Side-chain edits in a nanobody designed against bacterial adenylate kinase

Target, bacterial adenylate kinase: MNLILFGPPGVGKGTQATRLKERFNLLHLSTGEALRQEVKNQTPLGLKAKAAMDKGELVSDDIVVGIVVNAIGNLSDKAGVMLDGFPRNIPQAERLDKMMSENGIHIDHVVSLEADREIILKRLSGRRFCDHCGKDYNIYFSPPKVKGECDHCDGGRLVLRADDNEKVHLDRLNVYERQTEPLKQYYANQGLLRPINGMAAVEEVFSEISKIIG

Starting nanobody (VHH): QVQLQESGGGLVQAGGSLRLSCAASGRTSSIKIMGWFRQAPGKEREFVATVIWSSGTAVYADFVKGRFTLSRDNAKNMVYLQMNSLKPEDTAVYYCGAGDVPYPTDNEGNYDYWGQGTQVTVSS

The predicted pose of the binder on its target:
Amino acid sequence: MNLILFGPPGVGKGTQATRLKERFNLLHLSTGEALRQEVKNQTPLGLKAKAAMDKGELVSDDIVVGIVVNAIGNLSDKAGVMLDGFPRNIPQAERLDKMMSENGIHIDHVVSLEADREIILKRLSGRRFCDHCGKDYNIYFSPPKVKGECDHCDGGRLVLRADDNEKVHLDRLNVYERQTEPLKQYYANQGLLRPINGMAAVEEVFSEISKIIG
Amino acid sequence: QVQLQESGGGLVQAGGSLRLSCAASGRTSSIKIMGWFRQAPGKEREFVATVIWSSGTAVYADFVKGRFTLSRDNAKNMVYLQMNSLKPEDTAVYYCGAGDVPYPTDNEGNYDYWGQGTQVTVSS
């Protein structure tokens, strides 16, 4: 069973991926790890990729897609793969579909964790933590009793993490939407898209995905 | 998360030089490639150059080879784009991008983090 998993930042995709990997015995496939294994094993594709990198050249999508297809086709102790962060554009998706078909392999489900853009932005941009004890807050969803003050410790002030500002989160969400919306339509046109309410509780989201793929 | 901040853009005459800088901050241990794309008005964003973070090996688009040099400073989490022999057609907003794939790629989809861009204008 072979999956693609989509979800915007802040929807809890990583939590679901970890649980699905364990429950269904899936390989969570990283293109970087697959490439390293191909190089280590001196496969034809691994040697091509190594040669390109040694020469200061790009590694082509043909090589990357081929490495992914090899990983799917050579599973020994896994029930399938879960692709996360690949494909990243329509040309890659088309190439993946072609090479998988040539090897008698299929994507079975494209699971898309759906979320309201405004709610995701509030989840990400509203995060604060106490500079004294580290307790987490969200100014929209789990605010402190007194604005800007920690409920747990006297004198703790609520601050943003250095890498957790609104602009960073907006940029990540915009990249996700620009990259992923065309791909969702591509897989919907094939009848493979499985939209899931990503705003539900973690266990409910996992249960709904498990019903679809189980 | 990773924040990227470009600097060094500006106005320069044809044949001149500029040096762009990009500083990375936040969870920078996830960066495996870091590089530059550019976008001229009415055009799609196009690849300029990227560096493999671990080896320092740089890869360039054909249209900048011999004129641009990309380097990195691991200690400061910086990349630098030295642009020489600038032409009016190099006029664009230059964006710094960073990604967690360990191979050089011109596919902007493999870059998860982006700066706000810096304007480079080359007058004739």

Residues are numbered sequentially along each chain, not by an antibody scheme. All structures and outcomes below are a model's predictions and were not verified by experiment.

The site included a target loop from G56 to V59 with nearby L35, M53 and V64, a polar patch formed by R88, N89 and Q179, and a stretch from D163 to R172. CDR3 supplied much of the starting interface. Binder Y103 lay against target L35, V59 and V64, binder P104 met the loop, and binder D100 and D112 formed salt bridges with target R88. Each mutant was built on the current lead and compared with it.

1. I52L in CDR2 and D112I in CDR3 together gave higher predicted affinity than the starting design. Binder L52 rested on target M53 as the isoleucine had, while I112 gave up the salt bridge and only grazed target R88. That bridge was apparently dispensable, perhaps because binder D100 also paired with R88, but this comparison did not separate the edits. Both were carried forward in the current lead.

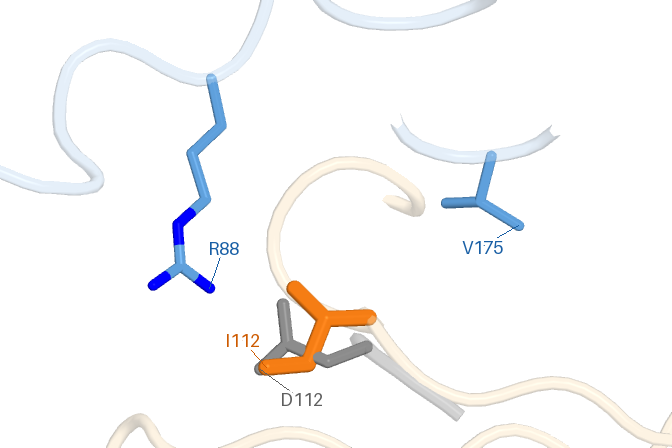
Binder edit D112I beside target R88 and V175, with the old side chain in gray, the new one in orange and target residues in blue. In every panel, a dashed line is a polar contact in that particular model; the description keeps to bonds found in a majority of the models.

2. T105I in CDR3 made the nanobody much less likely to bind, by the model. The threonine had only brushed target L58, yet the mutant could not be placed reliably on the target. So slight a contact did not explain the loss, which may reflect a role for threonine in shaping CDR3.

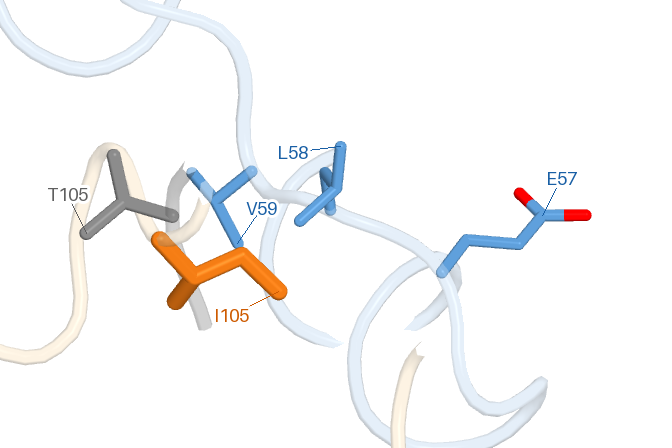
Binder edit T105I, overlaid on the current lead's pose, with target E57, L58 and V59.

3. With V101I in CDR3, predicted affinity was lower. Valine had made light contact with target T31 and R88, whereas isoleucine kept no consistent contact. The added methylene may have fitted poorly in this part of the loop.

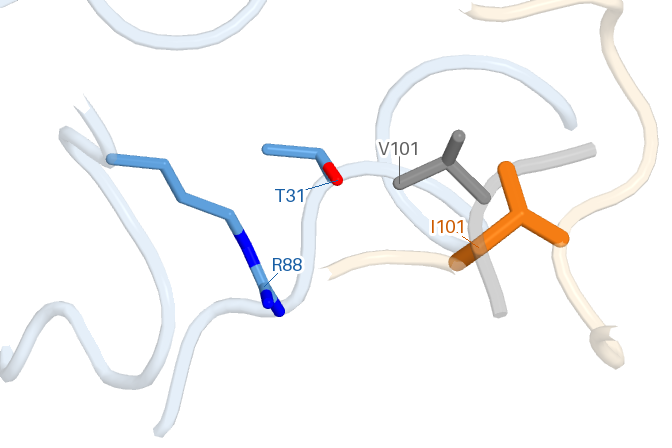
Binder edit V101I near target T31 and R88.

4. Combining T57N in CDR2 with T105G in CDR3 was expected to reduce affinity sharply. Binder T57 had skimmed target M53 and G56, and T105 had skimmed target L58. No dependable complex emerged for the mutant. Glycine may have loosened CDR3, although its effect was not isolated.

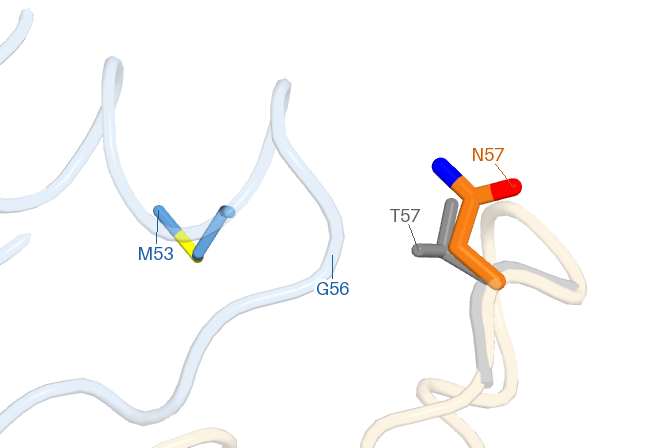
Binder edit T57N, overlaid on the current lead's pose, with target M53 and G56.

5. The CDR3 mutant P104L was predicted to bind worse. Proline had packed against target M53 and L58 and made a main-chain hydrogen bond with target V59. Leucine kept that bond and the L58 contact but exchanged M53 for G56 and E57. Although binder T57 gained packing on target G56, binder V59 lost target G56 and E57, and binder F47 lost target L58. The larger side chain probably displaced its neighbours from the target loop.

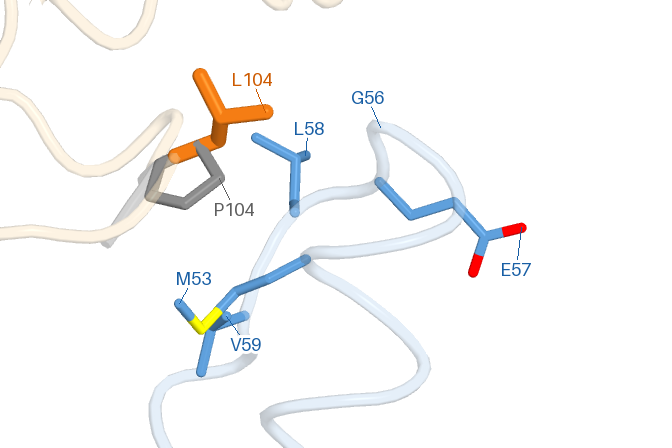
Binder edit P104L with target M53 and G56 to V59.

6. Predicted affinity was much lower for V101N in CDR3. Asparagine retained the faint contact with target T31 but not that with R88, and binder F47 came away from target L58. These modest changes hardly accounted for the drop; a polar amide may have disturbed packing that valine supported within the binder.

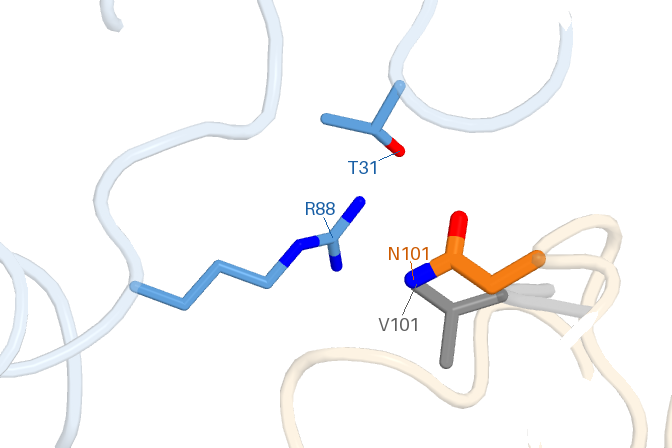
Binder edit V101N near target T31 and R88.

7. The CDR3 pair D100Y and G109Y was predicted to bind far worse. Unlike the glycine, which made only glancing contacts, Y109 packed against target R88, N89 and Q179 and hydrogen-bonded to Q179 through its backbone. Binder Q1 also gained contact with target V168. However, Y100 had no lasting contact to replace the salt bridge with target R88. The lost charge pair was a plausible cause, though bulk at 109 could also have contributed.

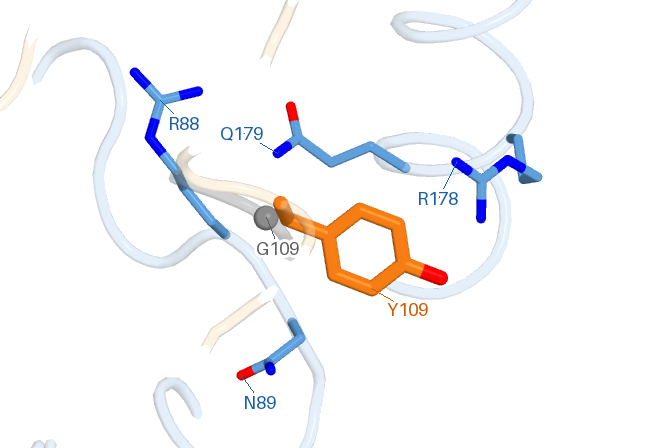
Binder edit G109Y with target R88, N89, R178 and Q179.

8. G109T and Y113L, both in CDR3, left predicted affinity about the same. Threonine sat more closely against target R88 and Q179 than glycine had, while leucine lost the tyrosine's light touch on target R172. The effects may have cancelled or both been small, and neither edit was kept.

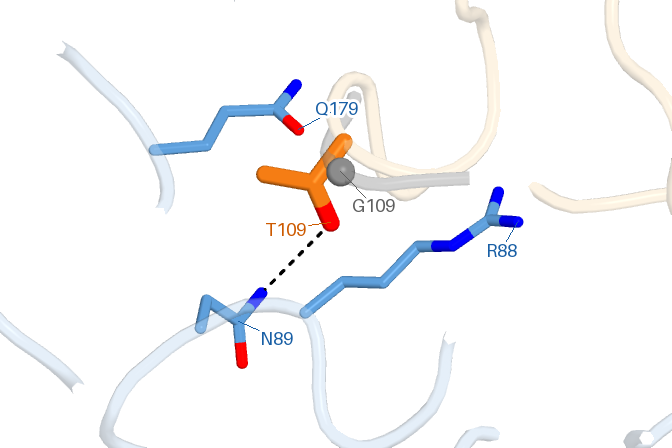
Binder edit G109T with target R88, N89 and Q179.

9. With R27D in CDR1 and T57Q in CDR2, the nanobody was about as likely to bind, by the model. Reversing the charge at 27 removed a salt bridge with target D163, but also a close approach to the like-charged target R161, so attraction and repulsion may have been lost together. The longer Q57 packed on target G56, which threonine had only grazed. The current lead was retained.

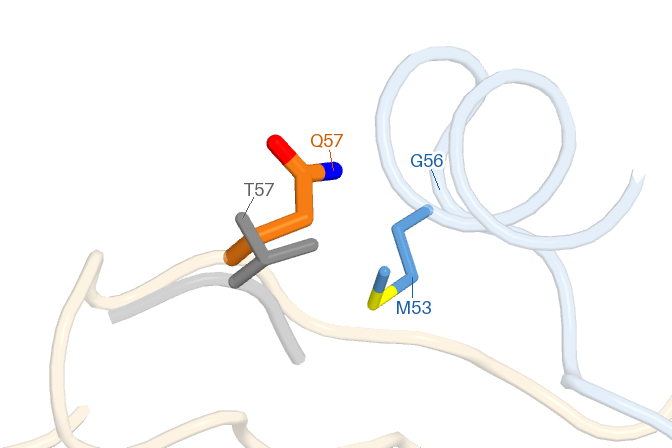
Binder edit T57Q near target M53 and G56.

10. V101H with Y111P, both in CDR3, was expected to reduce affinity greatly. The original contacts were marginal, V101 with target T31 and R88 and Y111 with target V175 and Q179, and the mutant's placement was uncertain. Histidine may have crowded the loop, or proline may have distorted its backbone.

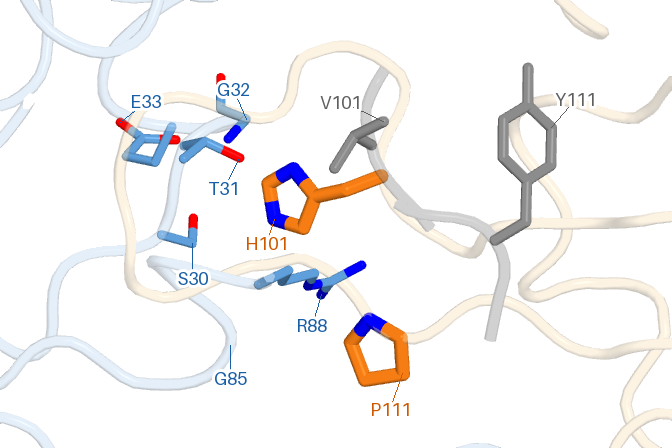
Binder edits Y111P and V101H, overlaid on the current lead's pose, with target S30 to E33, G85 and R88.

11. The mutant carrying V59L in CDR2 and Y111V in CDR3 had much lower predicted affinity. Binder V59 had fitted against target G56, E57 and L58, while Y111 lay at the fringe of target V175 and Q179. Without a trustworthy model of the new complex, crowding by leucine could not be distinguished from loss of the aromatic ring's support for CDR3.

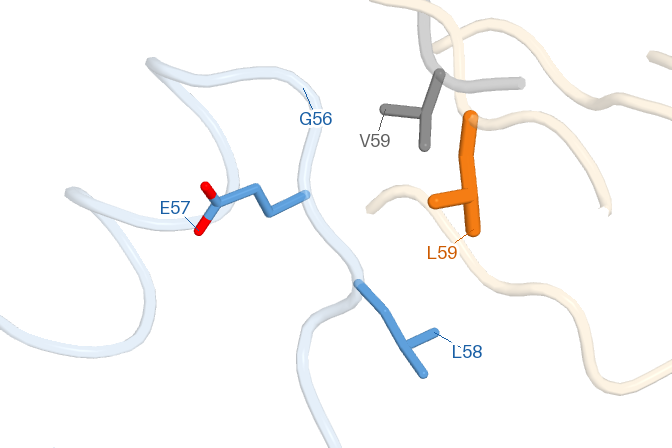
Binder edit V59L with target G56, E57 and L58.

12. I112L in CDR3 made little difference to predicted affinity and was not kept. Leucine grazed target R88, as isoleucine had, and also V175, while binder R27 gained packing on target D163. This loosely engaged position seemed indifferent to where the side chain branched.

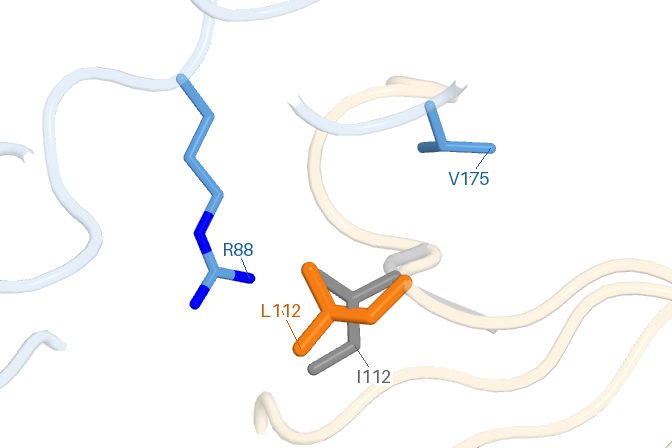
Binder edit I112L near target R88 and V175.

13. P104H in CDR3 left the nanobody less likely to bind, by the model. Histidine preserved the contact with target L58 and the main-chain bond to target V59 but lost target M53, which binder Y103 picked up. As with leucine, retaining the hydrogen bond was not enough, suggesting that proline's compact, rigid ring mattered.

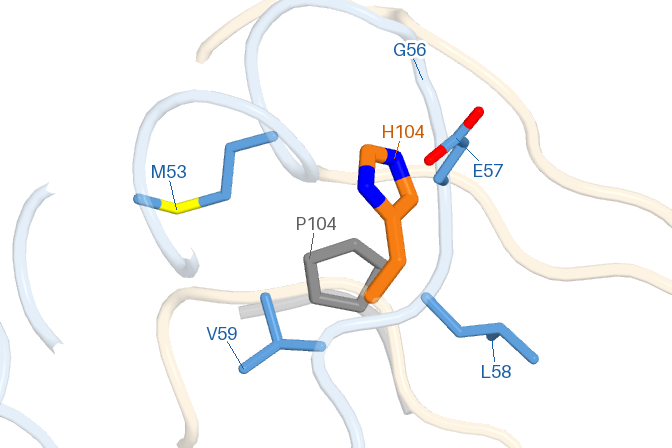
Binder edit P104H with target M53 and G56 to V59.

14. R27Y in CDR1 plus P104W in CDR3 was predicted to bind much worse. The edits removed the arginine that paired with target D163 and the proline seated on target M53 and L58, and no convincing bound arrangement was found. A poor fit of tryptophan would agree with the earlier edits at 104, but R27Y may have shared the cost.

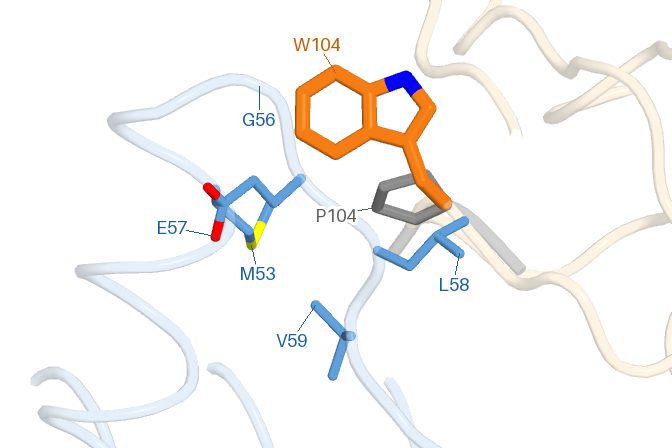
Binder edit P104W with target M53 and G56 to V59.

15. After the CDR3 edits Y111G and Y113K, predicted affinity was far lower. Binder Y111 had lightly touched target V175 and Q179, and Y113 target R172, while the mutant's contacts could not be assigned. Losing both rings may have destabilized the loop, and lysine may have been repelled by target R172.

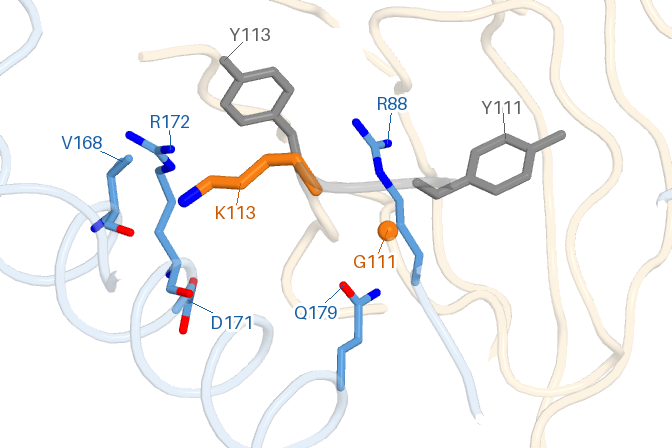
Binder edits Y111G and Y113K, overlaid on the current lead's pose, with target R88, V168, D171, R172 and Q179.

16. G109S in CDR3 was expected to enhance affinity. Where glycine had scarcely reached target R88 and Q179, serine hydrogen-bonded to the R88 backbone, packed against R88 and N89, and bonded to Q179 through its own backbone. Binder Q1 also gained packing on target V168. A small hydroxyl-bearing side chain appeared to suit this polar patch, adding a hydrogen bond with little bulk. This mutant became the current lead.

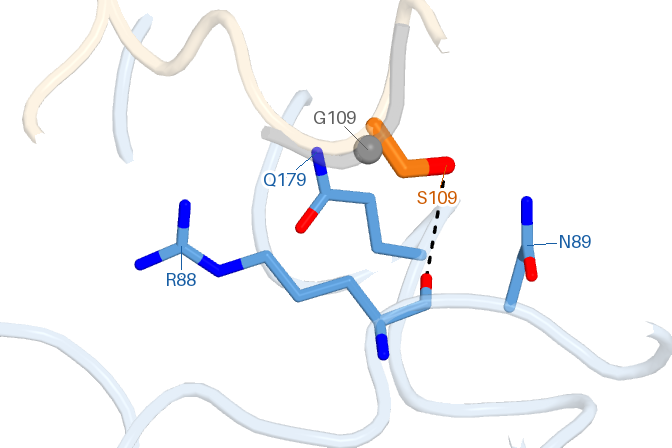
Binder edit G109S with target R88, N89 and Q179.

17. S109G and I112D, which restored the starting CDR3, gave much lower predicted affinity. Glycine made backbone hydrogen bonds to target R88 and Q179 but lacked serine's side-chain bond and packing. Isoleucine had brushed target R88, R172 and V175, whereas aspartate brushed only R172. Binder D100 lost its salt bridge with target R88, and binder N107 its hydrogen bond to target D61, although binder Q116 gained contact with target K167. The drop exceeded the gain from G109S alone, suggesting that aspartate at 112 also carried a cost.

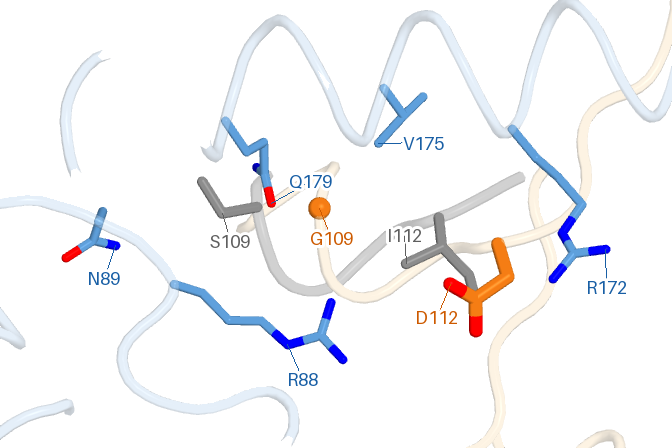
Binder edits S109G and I112D with target R88, N89, R172, V175 and Q179.

The best design was mutant 16, carrying I52L, G109S and D112I. Its predicted affinity was far higher than that of the starting nanobody, and its interface was modelled with confidence.

Final nanobody: QVQLQESGGGLVQAGGSLRLSCAASGRTSSIKIMGWFRQAPGKEREFVATVLWSSGTAVYADFVKGRFTLSRDNAKNMVYLQMNSLKPEDTAVYYCGAGDVPYPTDNESNYIYWGQGTQVTVSS

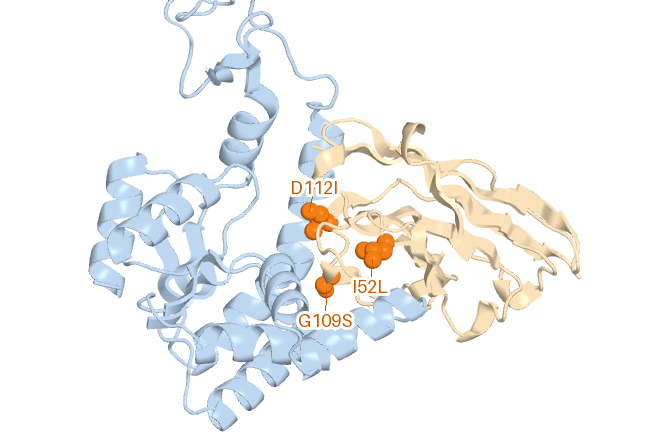
The final complex, with the target in pale blue, the binder in pale orange and side chains that differ from the start as orange spheres.

The predictions favored a binder that combined close hydrophobic packing with polar contacts around target R88. On the hydrophobic side, binder F47, L52, V59 and P104 covered target M53 and the following loop, while the ring of binder Y103 met target L35, V59 and V64. On the polar side, the favored binder had an acidic D100 for target R88, an amide at N107 for target D61 and N89, and a small hydrogen-bond donor, serine, at 109. Either isoleucine or leucine served at binder position 112, and binder Q1, Q3, R27 and Y113 engaged the target stretch from D163 to R172.

The predictions disfavored larger residues in place of binder P104, isoleucine or asparagine in place of V101, and isoleucine in place of T105, even though the last two positions made little contact with the target. Binder V59, D100 and Y111 also appeared best left alone, with less certainty because they were changed only alongside other edits.